Designing a minibinder against an alphaproteobacterial DUF3806 domain

The starting design is a 70-residue helical minibinder that meets its target, a DUF3806 domain-containing protein from Alphaproteobacteria, with its first helix, the loop that follows, and the end of its third helix. Every structure and change in binding described here comes from a computational model, not from an experiment.

Target sequence: MPEPLTLAPEEQEWLDLARGWIKGHFANNPDEAYDTIEGKLAVIRANLAQGWVGPEDTWKLQSLGIAMGDALAQDLMLDWVTVDDEYGRQPALNWPGTSILCFPVTMISQRVEEGERIDIDMMYEQTREQLNEIAFGGDAE

Starting binder sequence: MSRAKRLLRLAEAIEKISPDIFYPGSDELIEELEEVAKEVEDEEILERIRKAIKRLKEVIEESREWRRRR

Predicted structure:
Amino acid sequence: MPEPLTLAPEEQEWLDLARGWIKGHFANNPDEAYDTIEGKLAVIRANLAQGWVGPEDTWKLQSLGIAMGDALAQDLMLDWVTVDDEYGRQPALNWPGTSILCFPVTMISQRVEEGERIDIDMMYEQTREQLNEIAFGGDAE
Amino acid sequence: MSRAKRLLRLAEAIEKISPDIFYPGSDELIEELEEVAKEVEDEEILERIRKAIKRLKEVIEESREWRRRR
């Protein structure tokens, strides 16, 4: 497998624009609100529950995925990287010191585009648990 | 904890993961499980190893398909 890459400038700009759009949902202190895991999840939850985004809103759906990725990265101390392999080029999360990858950008969009309803809290907790189990699995004693 | 049980614990964690998670070490894990199976005498553990290998191969393919659809 190719080594993960540092985000390109245009990828960094994309993530920052997405973050800006998410922050626009907060009435007050958007930077402080976004800096919390619950703040990030609350915006995702509201967008999905209120029907503010539909299957055709690809950029917005992927921005929700970026916020999900930021929450996971904050919680588990993951790194944003770029993966460029036979399946394409995209941002991902990497658990430092391991080869573990998570692809949050399409996490929400791919499911919504297929008509799947999402429980964001369950998805977040299951993803967090699974990443932890792989990172520490087989090392327990 | 024996090597076989450690490898099984990791395999069982991977078999339940979301397709959004990718662990490239899964192919190497399958190889290690196949090697360890040659040394295991306990039939119950051997059966668990065989099931784990089968499920790991399925998870790897599911993850690849998920990534292809993008």

In the first helix, binder L10 rests on target I134 and G137. The loop runs alongside the target chain, with binder D20 and F22 making backbone hydrogen bonds to target F103 and L101, while binder I21 and Y23 cover hydrophobic side chains. The arginine-rich tail lies against target Y87 and forms salt bridges with target D85 and E114. Each round alters the best binder so far, called the parent, and is judged against it.

Round 1 makes R67F in the third helix, where the arginine forms a salt bridge with target D85 and lies against Y87 and F103. Put simply, the change is predicted to make the binder stick less tightly. Phenylalanine keeps both aromatic neighbors, but the salt bridge goes, as does a hydrogen bond from binder R64 to target Y87. Arginine probably suits this spot because it offers both a surface for packing and a charge.

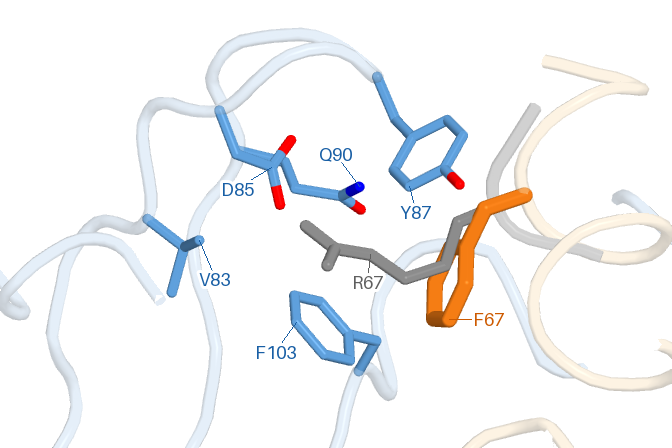
R67F near target D85, Y87 and F103, with the old side chain in gray, the new one in orange and target residues in blue. Only one of the repeated predictions is pictured each time, with dashes for its possible hydrogen bonds; the text goes by what most predictions agree on, which may be fewer bonds.

Round 2 tries D20E in the loop. The aspartate pairs its backbone with target F103, touches M107 and forms a salt bridge with R111. The D20E variant loses predicted affinity. Glutamate keeps all three interactions, and small gains and losses elsewhere offer no clear explanation. The shorter side chain may hold the same charge in place with less flexibility.

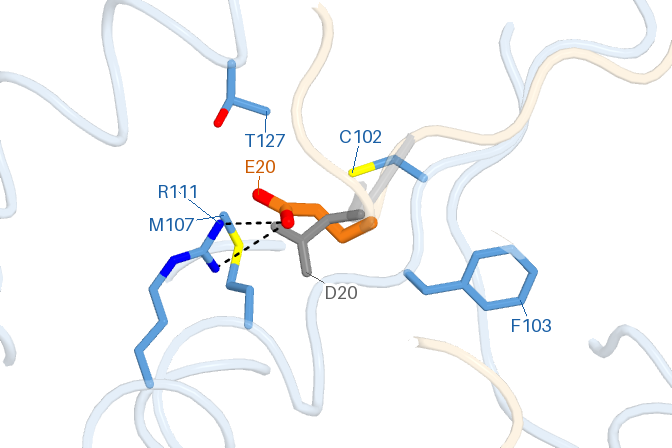
D20E beside target F103, M107 and R111.

Round 3 makes I21K, replacing a loop isoleucine that sits against target L131. The modelled effect is strongly unfavorable, and the binder can no longer be placed with confidence. A likely cause is the cost of putting a charge into a hydrophobic contact.

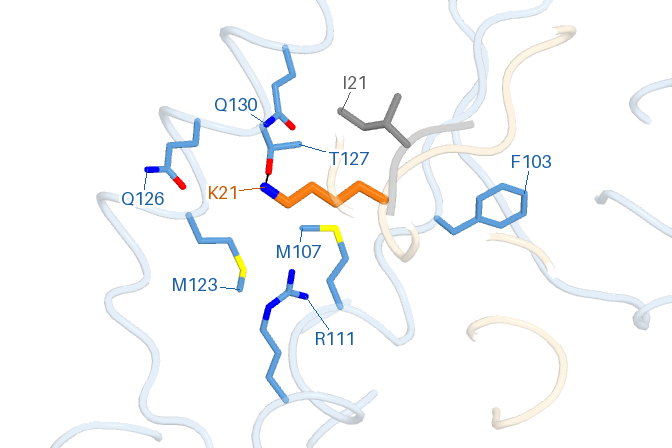
I21K with target M107, R111, T127 and Q130 nearby.

Round 4 tests I14V in the first helix, where the isoleucine only grazes target I134. The change helps predicted binding, and this variant becomes the parent. Valine also just brushes I134, while binder I17 stops packing on target Q130 and binder R64 loses its hydrogen bond to target Y87. These contacts do not explain the gain, though a smaller side chain might let the helix settle differently.

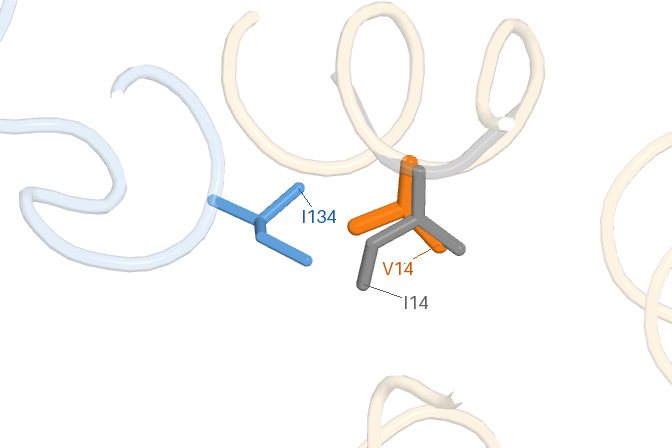
I14V next to target I134.

Round 5 makes L10I, at a first-helix leucine that in this parent lies on target G137. With L10I, the binder's modelled hold loosens sharply. Isoleucine hardly reaches G137. Glycine leaves a flat patch on the target helix, and leucine, which branches farther from the backbone, may cover it better.

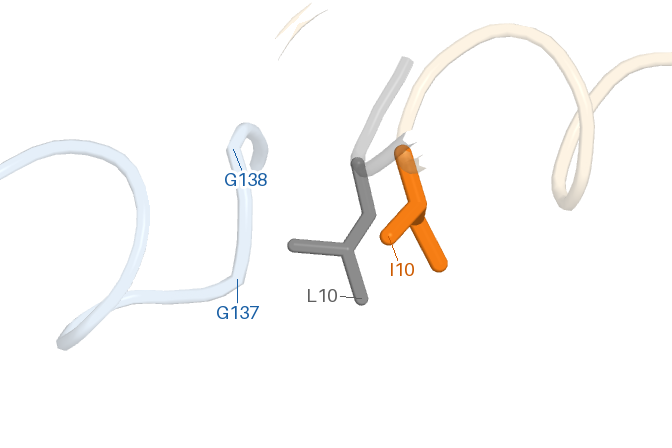
L10I opposite target G137 and G138.

Round 6 tries R68W in the third helix, where the arginine rests against target Y87. Basically, it pushes predicted binding downward. Tryptophan still meets Y87, while binder F22 loses touch with target M1. The ring adds no new partner, and removing a positive charge near an acidic stretch of the target may be the cost.

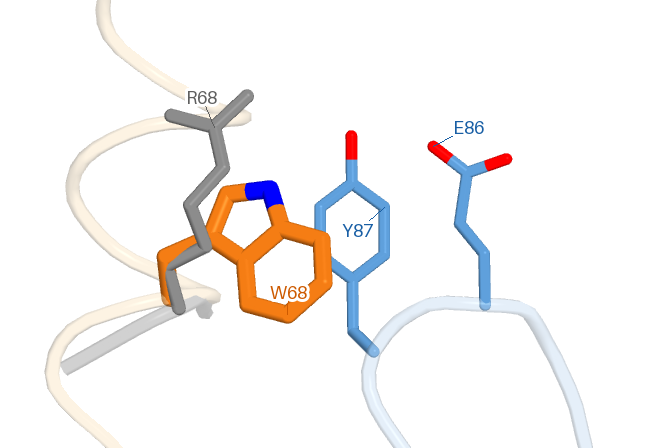
R68W beside target E86 and Y87.

Round 7 makes L10Q, again replacing the leucine over target G137. The binder is expected to stick far less tightly, even though glutamine keeps that contact. Taken with L10I, this suggests that the position needs both leucine's shape and its nonpolar surface.

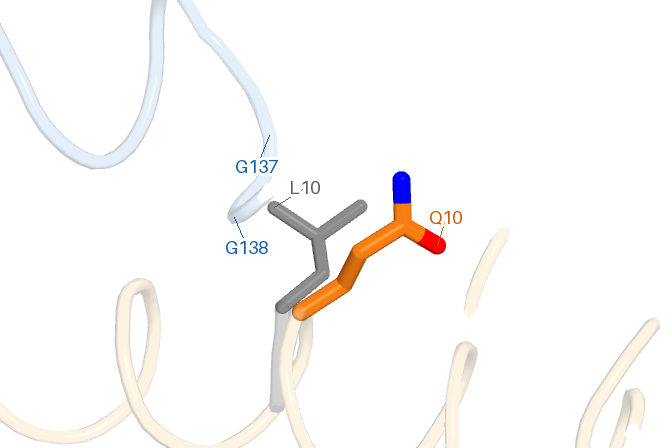
L10Q facing target G137 and G138.

Round 8 combines R9D+L10V+V14I in the first helix. In the parent, R9 hydrogen-bonds to the backbone of target A140 and E141, L10 covers target G137, and V14 skims target I134. This variant loses much of its predicted affinity, and the model finds no reliable placement for it. Aspartate could be repelled by the target's acidic end, valine may be too short at position 10, and V14I undoes an earlier gain, but their shares cannot be separated.

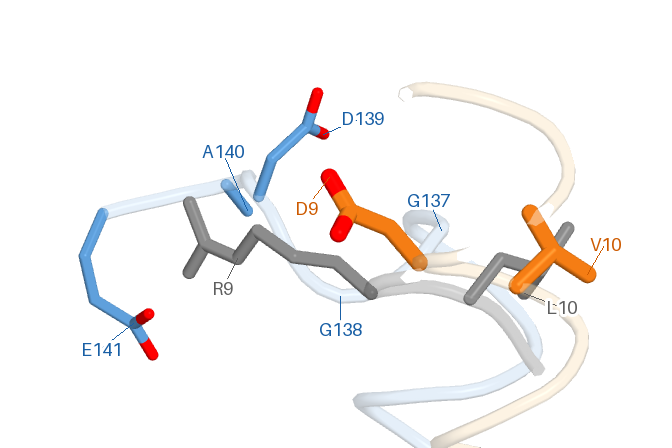
R9D and L10V beside the target stretch from G137 to E141.

Round 9 tests R70D at the binder's last residue, which in this parent hydrogen-bonds to the backbone of target Y87 and touches T106. The computed effect is unfavorable. Aspartate trades both contacts for a hydrogen bond to target Q110. Its shorter reach and its negative charge, on an already acidic target, are both plausible reasons.

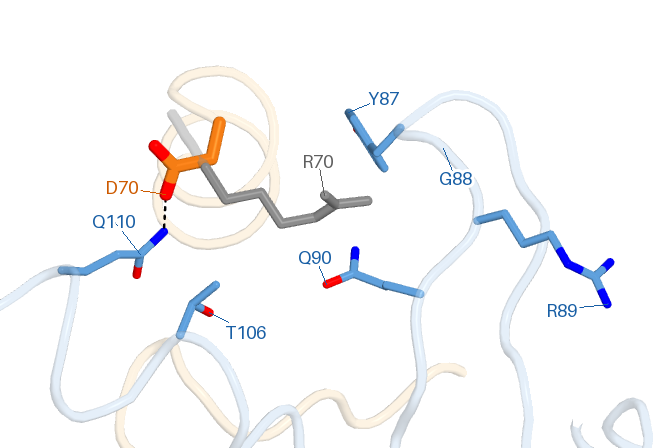
R70D among target Y87, Q90, T106 and Q110.

Round 10 combines R9I+I17E+F22W. R9 bonds to the backbone at the target's end, loop residue I17 leans on target I134, and F22 touches target M1 and L101 while pairing with the L101 backbone. Together the changes badly hurt predicted binding. I9 finds no lasting partner, E17 makes a backbone hydrogen bond to target Q130, and W22 keeps L101 but leaves M1. Binder L10 and A13 gain contact with target I134, and binder I21 with target Q130. The lost hydrogen bonds, added negative charge or larger ring could each be responsible.

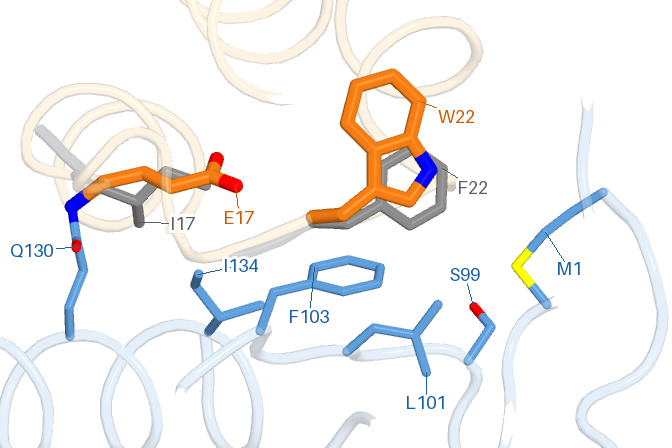
F22W and I17E with target M1, L101, F103, Q130 and I134.

Round 11 makes Y23E in the loop, where the tyrosine lies against target I100 and I134. With Y23E, the predicted hold weakens greatly, and no dependable bound arrangement emerges. A carboxylate is probably a poor substitute for a broad ring between two isoleucines.

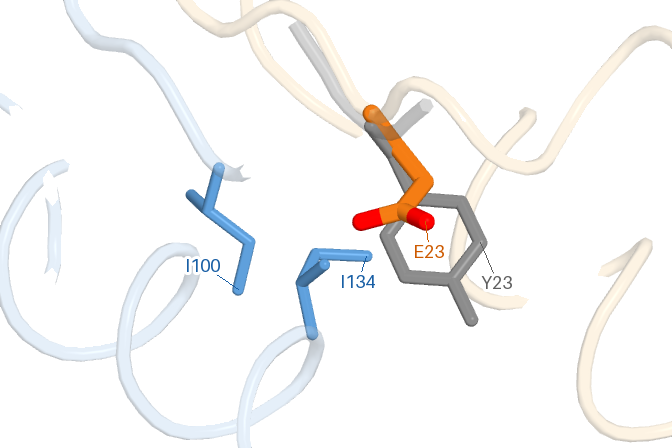
Y23E near target I100 and I134.

Round 12 tries S18V, at a loop serine with a backbone hydrogen bond to target Q130. Predicted binding basically stays where it is, and so does the parent. Valine keeps the bond and adds contact with target Q126, while binder I17 meets target Q130 again. A bond made through the backbone may explain the tolerance for a different side chain.

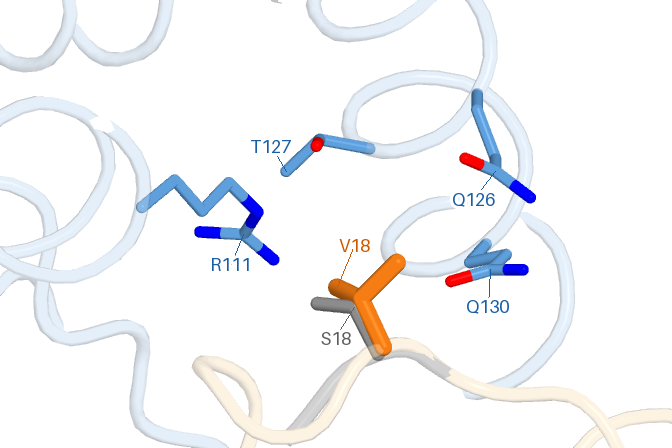
S18V near target R111, Q126, T127 and Q130.

Round 13 combines M1Q+I21L+R70M. Binder M1 brushes target G138 and E141, I21 sits on target L131, and R70 contacts target Y87 and T106. Put simply, the binder is predicted to stick much less tightly, and its position on the target becomes uncertain. Position 21 may need isoleucine's shape as well as its hydrophobicity, but the changes at the two ends could also be to blame.

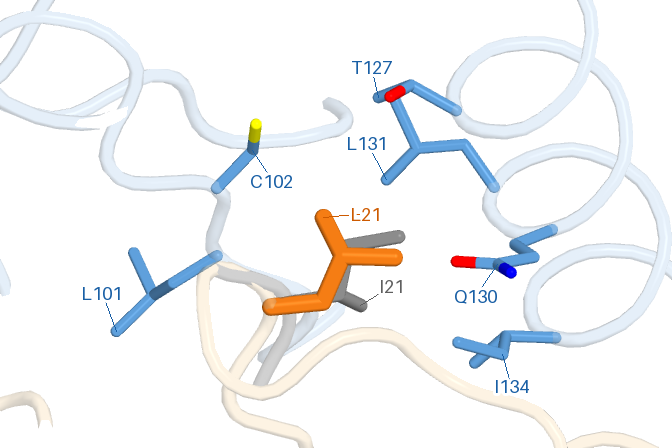
I21L among target L101, C102, Q130, L131 and I134.

Round 14 combines I17S+D27E+S63K. I17 leans on target I134, while D27 in the second helix and S63 in the third have no persistent target contact. The variant gains predicted affinity and becomes the parent. S17 lies against target Q130, and E27 and K63 still lack steady partners. Binder L10 and A13 now meet target I134, and binder I21 reaches target Q130. A smaller residue 17 may let the helix move closer, but the same three contacts appear in round 10, so they do not guarantee a gain. No single change can take the credit.

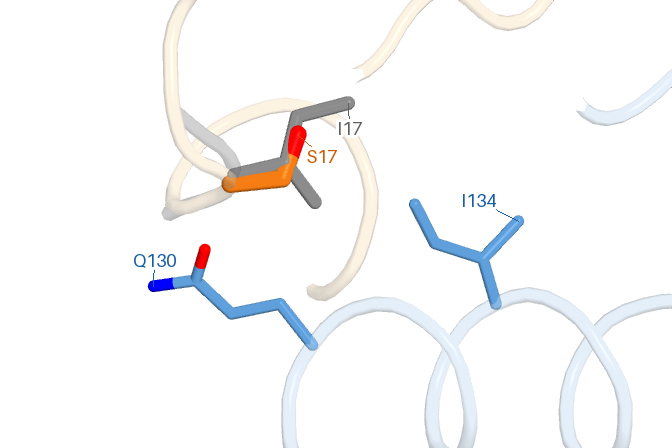
I17S beside target Q130 and I134.

Round 15 makes F22I. In this parent, the phenylalanine pairs with the backbone of target L101 and touches L101 and F103. The modelled effect is favorable, and the change is carried forward. Isoleucine keeps the backbone bond and the F103 contact but no longer packs against L101. Binder S18 gains a hydrogen bond to target R111, while binder R64 loses one to target Y87, present again in the parent. Beta-branched residues favor extended backbones, so isoleucine may steady this strand-like pairing.

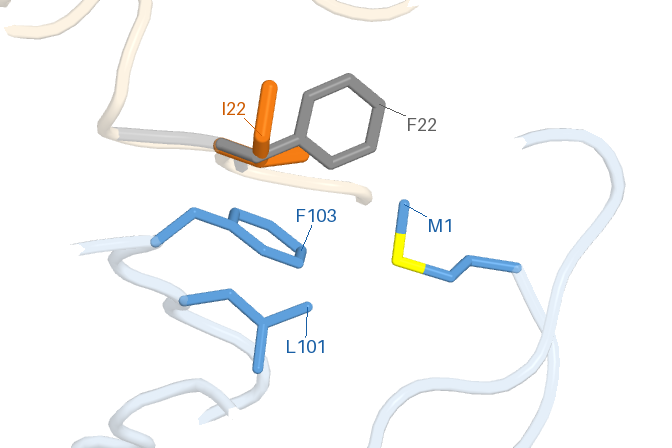
F22I with target M1, L101 and F103.

Round 16 tests A13M in the first helix, where the alanine fits against target E133 and I134. The change hurts computed binding. Methionine touches E133 and G137, but both it and binder L10 lose I134. The longer side chain probably props the two helices apart.

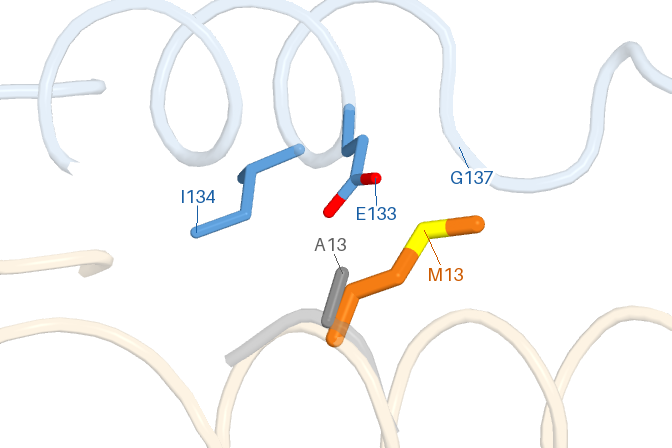
A13M opposite target E133, I134 and G137.

Round 17 makes R50E, at a third-helix position with no lasting target contact. With R50E, the predicted hold is essentially unchanged, and the parent stays. Glutamate finds no partner either, while binder R9 picks up target G138 and binder M1 leaves target A140. The charge reversal is probably too far from the interface to matter.

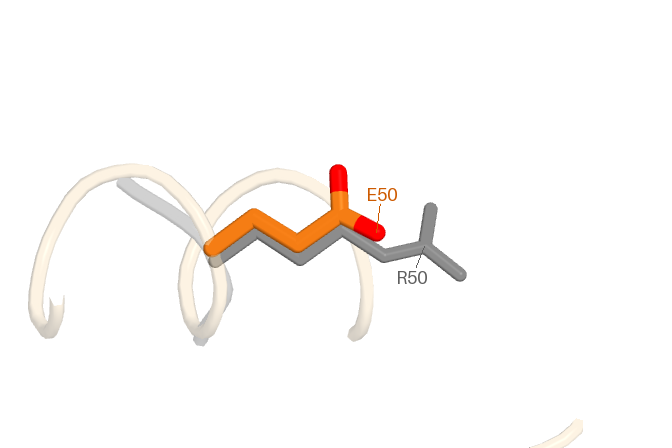
R50E, with no target residue close enough to draw.

Round 18 tries P24Q, at a loop proline resting on target M1 and S99. Basically, predicted binding does not move, and the change is not kept. Glutamine retains both contacts, reaches target L101 and adds a backbone hydrogen bond with S99, which binder Y23 now touches too. Binder K16 loses its bond to target Q130, and binder M1 its contact with target A140. Those losses, or giving up proline's rigidity, may offset the gains.

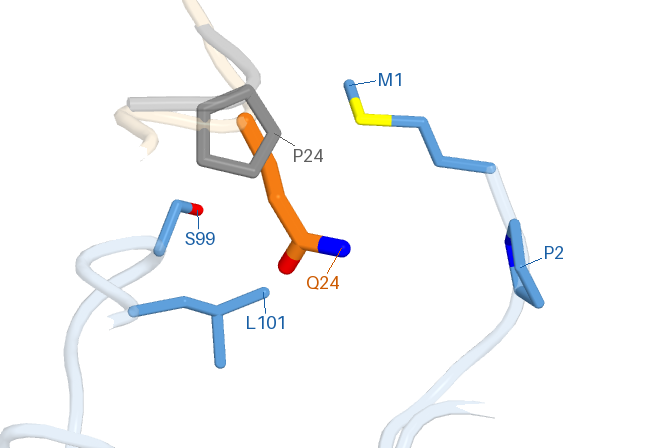
P24Q near target M1, S99 and L101.

Round 19 makes S18N. The serine now hydrogen-bonds to target R111 as well as making its backbone bond to Q130. The binder is expected to stick about as tightly as before, so the parent stands. Asparagine keeps the backbone bond and swaps R111 for hydrogen bonds to target T127 and Q130, while binder M1 leaves target A140. As with valine, the side chain's partners seem to matter little.

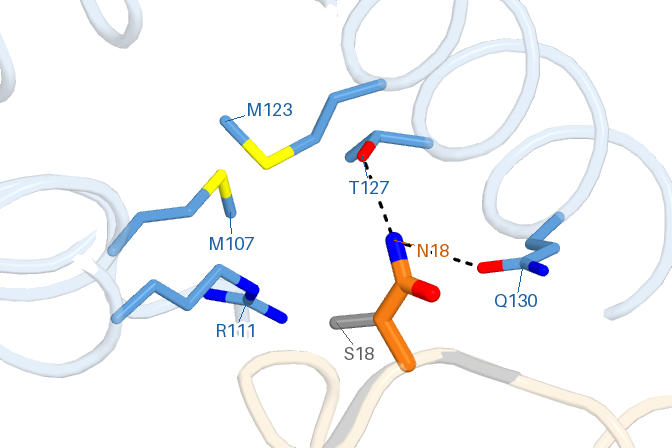
S18N near target R111, T127 and Q130.

The best design overall is the round 15 variant, carrying I14V+I17S+F22I+D27E+S63K. Its interface is modelled with confidence, and its predicted binding is far better than that of the starting design.

Final binder sequence: MSRAKRLLRLAEAVEKSSPDIIYPGSEELIEELEEVAKEVEDEEILERIRKAIKRLKEVIEEKREWRRRR

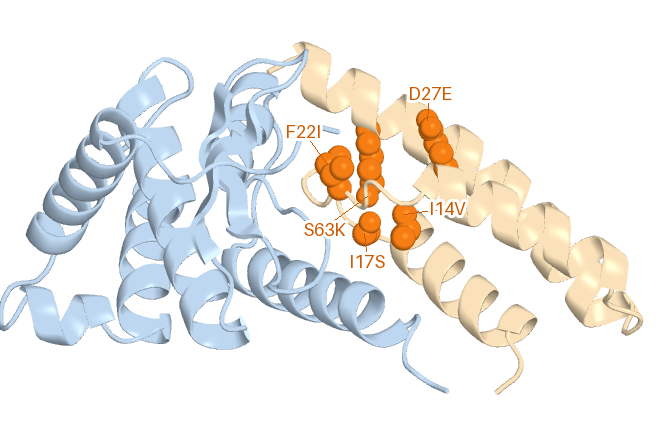
The final complex, with the target in pale blue, the binder in pale orange and side chains that differ from the start as orange spheres.

Against this target, the predictions favor a loop that pairs its backbone with target L101 and F103 and covers the neighboring hydrophobic surface. That means aspartate rather than glutamate at binder position 20, facing target R111, isoleucine at 21 over target L131, isoleucine at 22, and tyrosine at 23 against target I100 and I134. Along the target helix bearing I134 and G137, they favor leucine at binder position 10 and compact residues at 13 and 14. Serine at 17 fits that pattern, though it is tested only alongside other changes. In the tail they favor arginine at 67, opposite target D85, and at 68 and 70, though 70 makes no steady contact in the final model. Binder positions 18, 24 and 50 tolerate the replacements tried. The predictions argue against charge at 21 or 23, bulk at 13, isoleucine or glutamine at 10, and trading the tail's arginines for aromatic or acidic residues.